# Shaping a minibinder for a Herpetosiphon phosphatase-domain protein

The target is a tyrosine-specific protein phosphatase domain-containing protein from Herpetosiphon, possibly just one domain of it.

Target sequence: MPTVPIPAAYWVLPNRLLAGEHPMLQDKEPLHVRLQRFSAANISLFIDLTEQDETHELGDYLAAFQQVQLNQQPVPIRYHAPIPDMQVPSIVQMQAILARIIVALDQQRTVYVHCWGGLGRTGTVLGCLLIQHGWEYTEALAHIAALRQGSRDERYPSPSNDLQRQFIADWRNHIV

The binder is a 66-residue minibinder with three helices.

Starting sequence: MTHEEEREAMTESLRRFAASLVENGDDDDEISAYLAELAEGGDDSKESLTEYLLQAFLRLFDELNA

Co-folded model of the target and the binder:
Amino acid sequence: MPTVPIPAAYWVLPNRLLAGEHPMLQDKEPLHVRLQRFSAANISLFIDLTEQDETHELGDYLAAFQQVQLNQQPVPIRYHAPIPDMQVPSIVQMQAILARIIVALDQQRTVYVHCWGGLGRTGTVLGCLLIQHGWEYTEALAHIAALRQGSRDERYPSPSNDLQRQFIADWRNHIV
Amino acid sequence: MTHEEEREAMTESLRRFAASLVENGDDDDEISAYLAELAEGGDDSKESLTEYLLQAFLRLFDELNA
């Protein structure tokens, strides 16, 4: 697996699809250094699953990324698809999220899917992505757990609760 | 079931998803721009755009199941 930009991130598809926590969350290092690692990973689309209420204190991360861009990289795009914390999206919203991920990957973008902690809402999106592409429910959840091995929060479930797991389990019934 | 058999079983489901995106793509500027790029130099009928998009989905199917 390629290097991850932060300890709370993991590659779903090497150099293609990354998942993890909100990019503006700081720990012991300057935010500028953290954002440079995201830029070095060539992330050009952010799928942001957070609500404004939970992240308004963090500032606009696209503006922050513009200040740290490396090597004439394209300006990243943010697709904002807010899901209430510990909840699930609507069926139509999940279809739109999956469409944006798939389209971006076909455009050769590297995509980062995140919520606040990278566990609940993020795991729900990844579970539905796998179901959409032929995975059985139990295998999809086991695969997400395997992809997260070695990440900072590997010991916590992703997705986080039974509502989110049930949404993934039902997703095959909603594939158009 | 082999990878090819799974791919065939999912193809109709993925085709329906692709057709839905082609039909509703005008609701999203990024999807609309992507579909316009897919049609570049070729047939831009809804049927052809659906087939182009289906091939993108099948490429991702192969990546996720590798």
């Amino acid at each position: 697996m390629p290097t991850v930009p932060i300890p709370a991130a993991y590659w779903v598809l090497p150099n293609r699809l990354l998942a993890g926590e909100h990019p503006m969350l700081q720990d012991k290092e300057p935010l500028h250094v953290r954002l440079q690692r995201f830029s070095a990973a060539n992330i050009s689309l952010f799928i942001d699953l957070t609500e404004q209420d939970e992240t308004h204190e963090l500032g606009d991360y696209l503006a922050a990324f513009q200040q740290v861009q490396l090597n004439q990289q394209p300006v990243p795009i943010r697709y904002h698809a807010p899901i209430p914390d510990m909840q699930v999206p609507s069926i139509v919203q999940m279809q739109a999220i999956l469409a944006r991920i798939i389209v971006a990957l076909d455009q050769q973008r590297t995509v980062y899917v995140h919520c606040w902690g990278g566990l609940g809402r993020t795991g729900t999106v990844l579970g539905c992505l796998l179901i959409q592409h032929g995975w059985e429910y139990t295998e999809a959840l086991a695969h997400i757990a395997a992809l997260r091995q070695g990440s900072r929060d590997e010991r916590y479930p992703s997705p986080s609760n039974d509502l989110q797991r049930q949404f993934i389990a039902d997703w095959r019934n909603h594939i158009v | 079931m082999t990878h090819e058999e799974e791919r065939e079983a999912m193809t109709e489901s993925l085709r329906r998803f692709a057709a839905s995106l082609v039909e509703n793509g005008d609701d999203d500027d990024e999807i609309s721009a992507y579909l316009a790029e897919l049609a570049e130099g070729g047939d831009d009928s809804k049927e052809s755009l659906t087939e182009y998009l289906l091939q993108a989905f099948l490429r991702l199917f192969d990546e996720l199941n590798a």

The site on the target is mostly helical. It includes a stretch from Q95 to Q107 and another from L129 to W135, together with the strand residues L13, R16 and Y79 and the chain's end at I175 and V176.

Every structure and outcome here comes from a prediction model, and no binding has been measured.

## 1. Positions 13, 20 and 64

Problem: The starting binder is our working design. What happens if we change S to W at position 13, S to F at position 20 and L to Y at position 64?

Solution: The mutant is predicted to bind far worse and is set aside. Originally, the binder's two serines make little or no contact, while its L64 rests against target L13 and H133. Three bulkier side chains may crowd the interface, but the mutant cannot be placed reliably, and no single change can be blamed.

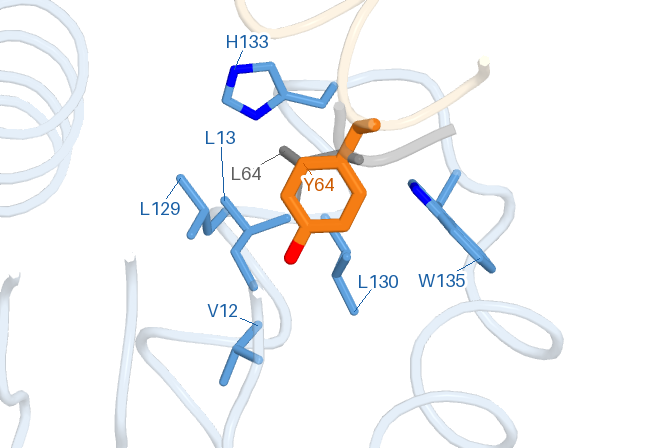
L to Y at position 64 near target L13, H133 and W135, with the old side chain gray, the new one orange and target residues blue. Only one of the repeated predictions is pictured each time, with dashes for its possible hydrogen bonds; the text counts only contacts that most of the models share.

## 2. Position 21

Problem: Does changing L to V at position 21 matter?

Solution: Predicted affinity is far higher, and this becomes the working design. Both side chains meet target A99 from helix 1, and binder E30 gains contact with target I77. The shorter valine may let the helix settle more comfortably, though the contacts hardly explain so large a gain.

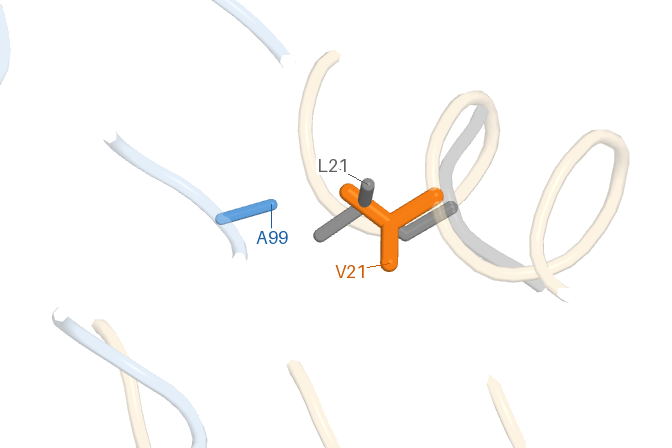
L to V at position 21, beside target A99.

## 3. Position 60

Problem: What should we expect from L to H at position 60?

Solution: It scores far below the working design, so leucine stays. From helix 3, leucine lies against target I102, L105 and H133. Histidine keeps L105 and hydrogen bonds to target D106, but leaves the other two. The new bonds apparently cannot repay the lost nonpolar packing.

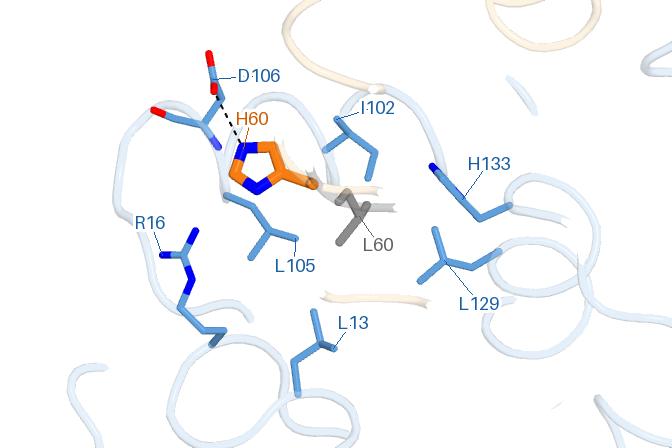
L to H at position 60, among target I102, L105, D106 and H133.

## 4. Position 17

Problem: How does the binder respond to F to I at position 17?

Solution: Predicted affinity is about the same, and we keep phenylalanine. Both residues reach target Q95 and Q132, but isoleucine trades target L98 and A99 for I175. This helix 1 position seems to accept more than one hydrophobic shape.

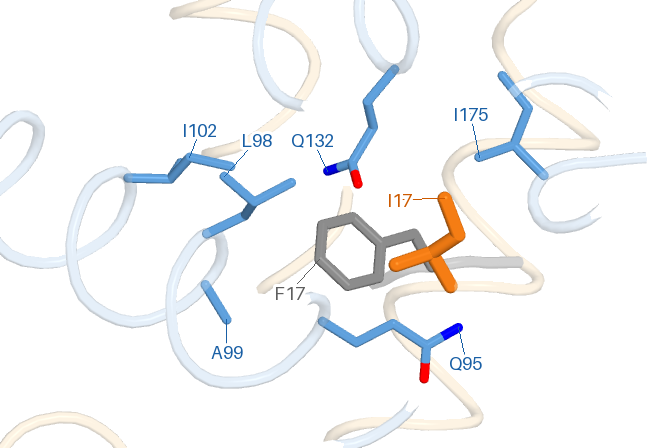
F to I at position 17, with target Q95, L98, A99, Q132 and I175.

## 5. Positions 6, 31 and 57

Problem: What comes of combining E to K at position 6, I to V at position 31 and F to Q at position 57?

Solution: This mutant is predicted to bind better, and all three changes carry forward. In helix 1, lysine hydrogen bonds to the backbone of target G134, where glutamate had no lasting contact. In helix 2, valine keeps isoleucine's contacts with target A99, R100 and V103. In helix 3, glutamine still touches target I102 and adds a hydrogen bond to Q132. Either bond could help, but we cannot divide the credit.

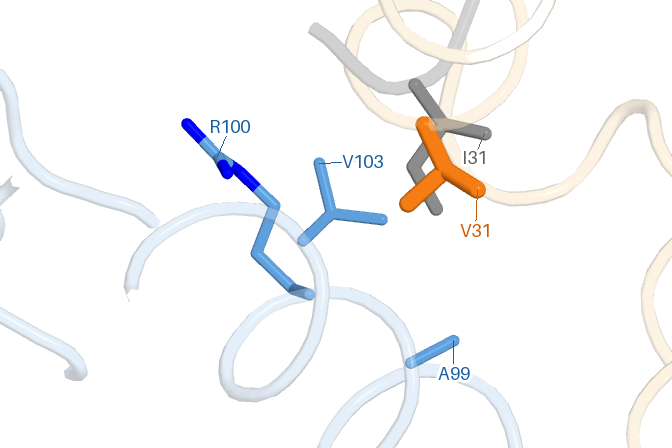
I to V at position 31, beside target A99, R100 and V103.

## 6. Position 6

Problem: Where does K to G at position 6 leave us?

Solution: Predicted affinity is lower, so lysine remains. Glycine gives up both the packing and the hydrogen bond at target G134. That suggests the lysine contributes, although glycine's flexibility may also weaken helix 1.

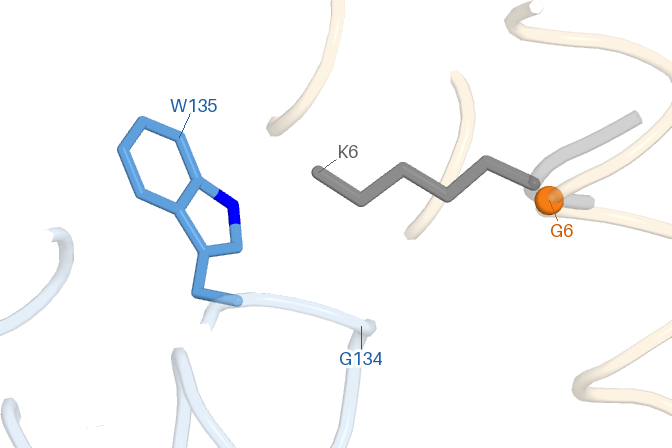
K to G at position 6, near target G134 and W135.

## 7. Positions 10, 21 and 64

Problem: Suppose we change M to L at position 10, V to L at position 21 and L to G at position 64. What follows?

Solution: The mutant scores far below the working design and is dropped. In the working design, M10 touches target G134, V21 meets target Q95 and A99, and L64 covers target L13 and H133. The mutant's placement is too uncertain to read contacts from. Undoing the favorable valine and removing the side chain at position 64 are both plausible causes, but neither is isolated here.

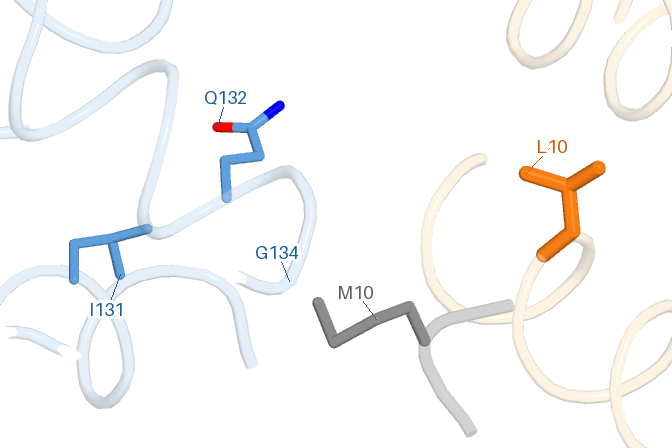
M to L at position 10, with the mutant laid onto the earlier design's pose near target I131, Q132 and G134.

## 8. Position 63

Problem: What is the effect of E to Q at position 63?

Solution: The two score about level, and glutamate stays. Its salt bridge with target R16 becomes a hydrogen bond, while contact with target L13 persists. A neutral polar partner appears to serve this arginine about as well as a charged one.

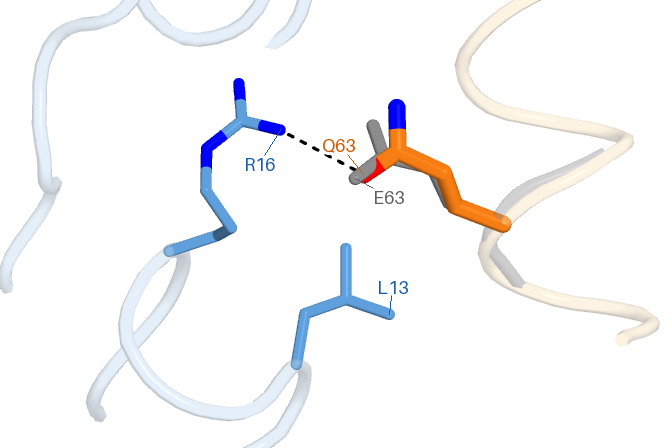
E to Q at position 63, facing target L13 and R16.

## 9. Position 16

Problem: How about R to L at position 16 of the binder?

Solution: Predicted binding hardly moves, so the change is not kept. Arginine hydrogen bonds to the backbone of target V176, whereas leucine leans against that residue. One kind of contact may replace the other, or the target's last residue may contribute little.

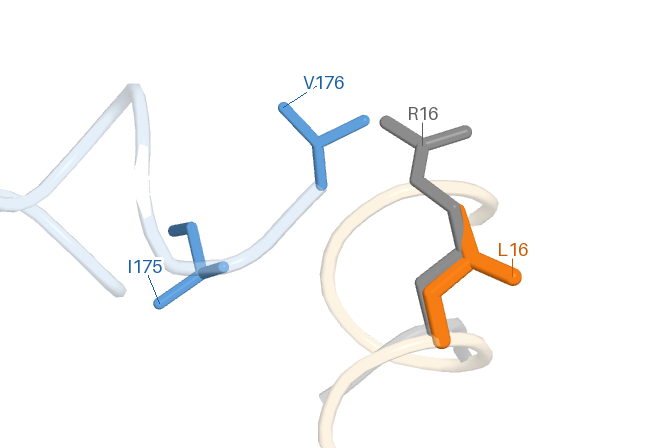
R to L at position 16, near target I175 and V176.

## 10. Positions 61, 64 and 65

Problem: How do F to H at position 61, L to M at position 64 and N to Y at position 65 fare together?

Solution: The mutant is predicted to bind worse, and none of its changes is kept. Histidine retains contact with target H133, and methionine adds target L129 and W135 to leucine's contacts. Tyrosine also reaches W135, but loses asparagine's hydrogen bond to the H133 backbone. Elsewhere, binder K6 loses its bond to target G134, and binder L60 leaves target I102. These losses may outweigh the added packing.

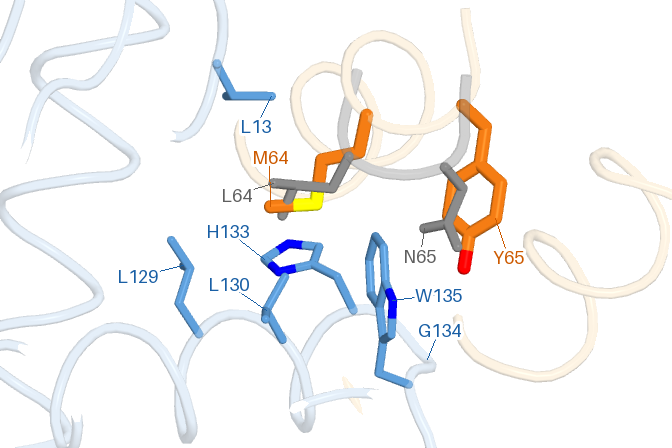
L to M at position 64 and N to Y at position 65, with target L13, L129, H133 and W135.

## 11. Position 65

Problem: What does N to H at position 65 do?

Solution: Predicted affinity is essentially unchanged, and asparagine stays. Histidine preserves the hydrogen bond to the backbone of target H133 and also touches W135. Keeping the bond may be enough, since the extra contact brings no evident benefit.

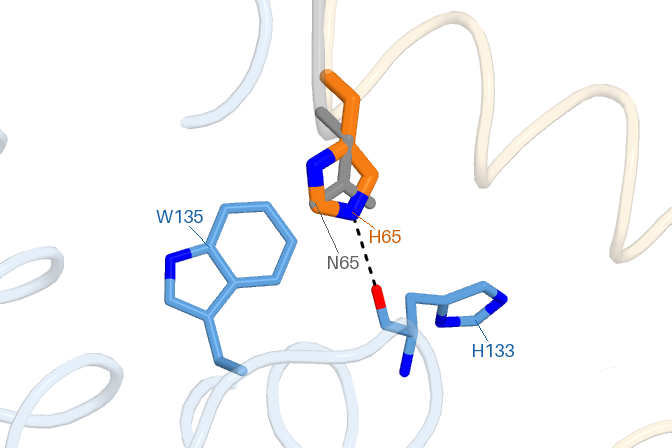
N to H at position 65, beside target H133 and W135.

## 12. Position 56

Problem: Which way does A to H at position 56 move the prediction?

Solution: It scores about even with the working design, which keeps alanine. Alanine touches target D106, while histidine also reaches L105 and I102, hydrogen bonding to the latter's backbone. However, neighboring binder Q57 loses its contacts with target I102 and Q132, so gains and losses may cancel.

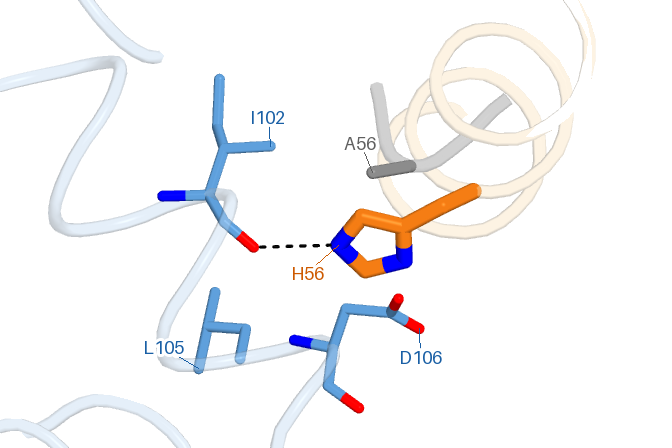
A to H at position 56, with target I102, L105 and D106.

## 13. Position 20

Problem: What would you predict for S to I at position 20?

Solution: The mutant scores above the working design and replaces it. Serine hydrogen bonds to target Q95, which isoleucine only grazes, so the contacts do not explain the gain. Perhaps isoleucine supports helix 1 better, and an exposed hydrogen bond is worth little when water competes for it.

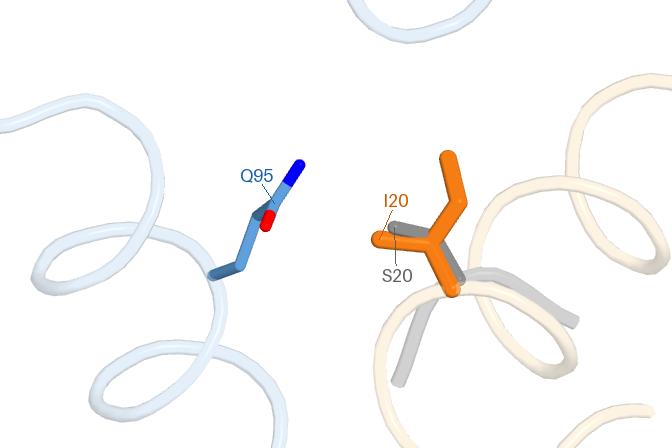
S to I at position 20, near target Q95.

## 14. Position 14

Problem: How does L to F at position 14 compare?

Solution: Predicted affinity is lower, and we retain leucine. Contact shifts from target Q132 to H133, and binder Q57 loses its hydrogen bond to Q132. The larger ring may disturb this region more than new hydrogen bonds elsewhere can offset.

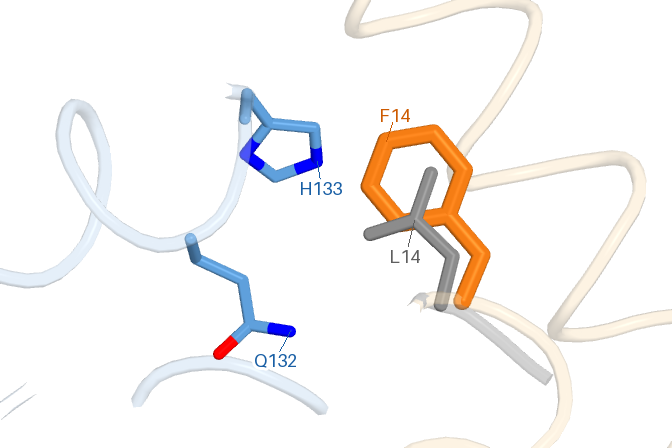
L to F at position 14, beside target Q132 and H133.

## 15. Positions 13, 38 and 52

Problem: What results from S to P at position 13, L to G at position 38 and Y to H at position 52?

Solution: The mutant is predicted to bind about as well, and the working design stands. Position 13 brushes target I175 either way, and position 52 makes no consistent contact. Glycine loses leucine's contact with target V103, while binder D28 gains a salt bridge to target R100, perhaps in compensation. Proline and glycine usually destabilize helices, but no net cost appears here.

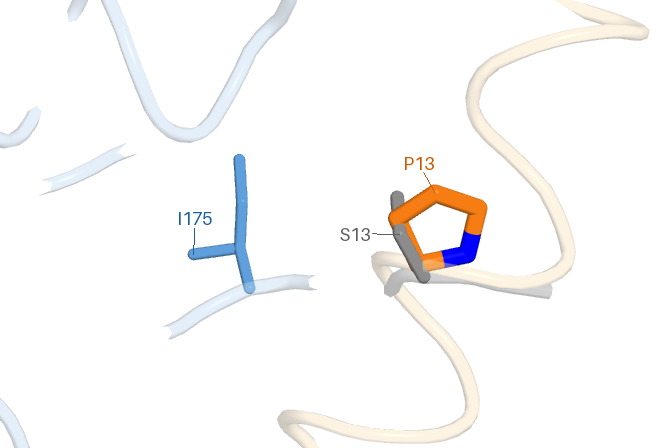
S to P at position 13, near target I175.

## 16. Position 65

Problem: What happens with N to L at position 65?

Solution: This mutant scores below the working design, so asparagine is retained. Leucine touches target W135, but its side chain cannot hydrogen bond to the H133 backbone. Histidine keeps that bond and is tolerated, which suggests that the bond matters more than contact with W135.

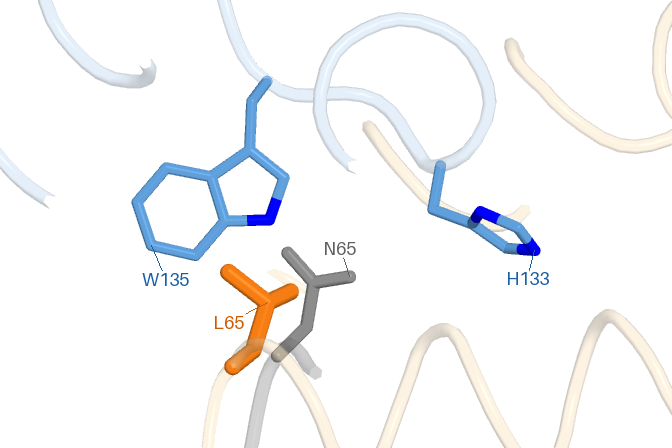
N to L at position 65, with target H133 and W135.

## What this target wants

The best design overall is mutant 13, predicted to bind far better than the start. It carries E to K at position 6, S to I at position 20, L to V at position 21, I to V at position 31 and F to Q at position 57.

Final sequence: MTHEEKREAMTESLRRFAAIVVENGDDDDEVSAYLAELAEGGDDSKESLTEYLLQAQLRLFDELNA

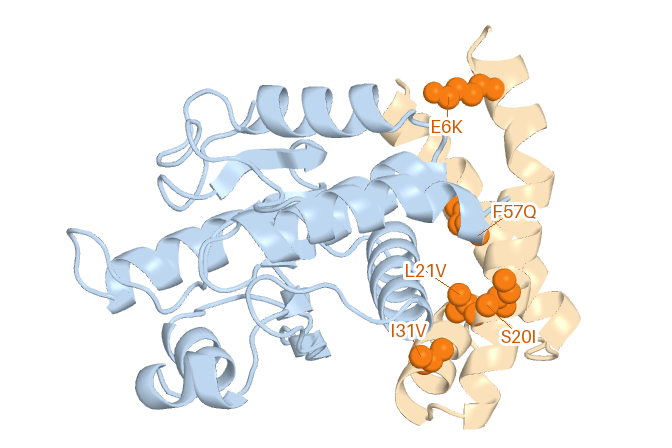
The whole final complex, with the target pale blue, the binder pale orange and side chains that differ from the start as orange spheres.

The predictions favor well-fitted nonpolar side chains, most clearly valine over leucine at binder position 21, against target A99, and leucine over histidine at 60, against target I102, L105 and H133. They also prefer leucine to phenylalanine at 14 and isoleucine to serine at 20, while 17 accepts phenylalanine or isoleucine. Leucine at 64 looks worth keeping, though it is only ever replaced alongside other changes.

Around this packing, the predictions favor hydrogen bond donors that reach the target's backbone: lysine at binder position 6 for target G134, and asparagine or histidine at 65 for target H133. Glutamine at 57 may help through target Q132, while the charges at binder positions 16 and 63 each appear dispensable.

The predictions argue against extra bulk at binder positions 14 and 21, glycine at 6, a purely nonpolar side chain at 65, and trading the packing at 60 for polar contacts.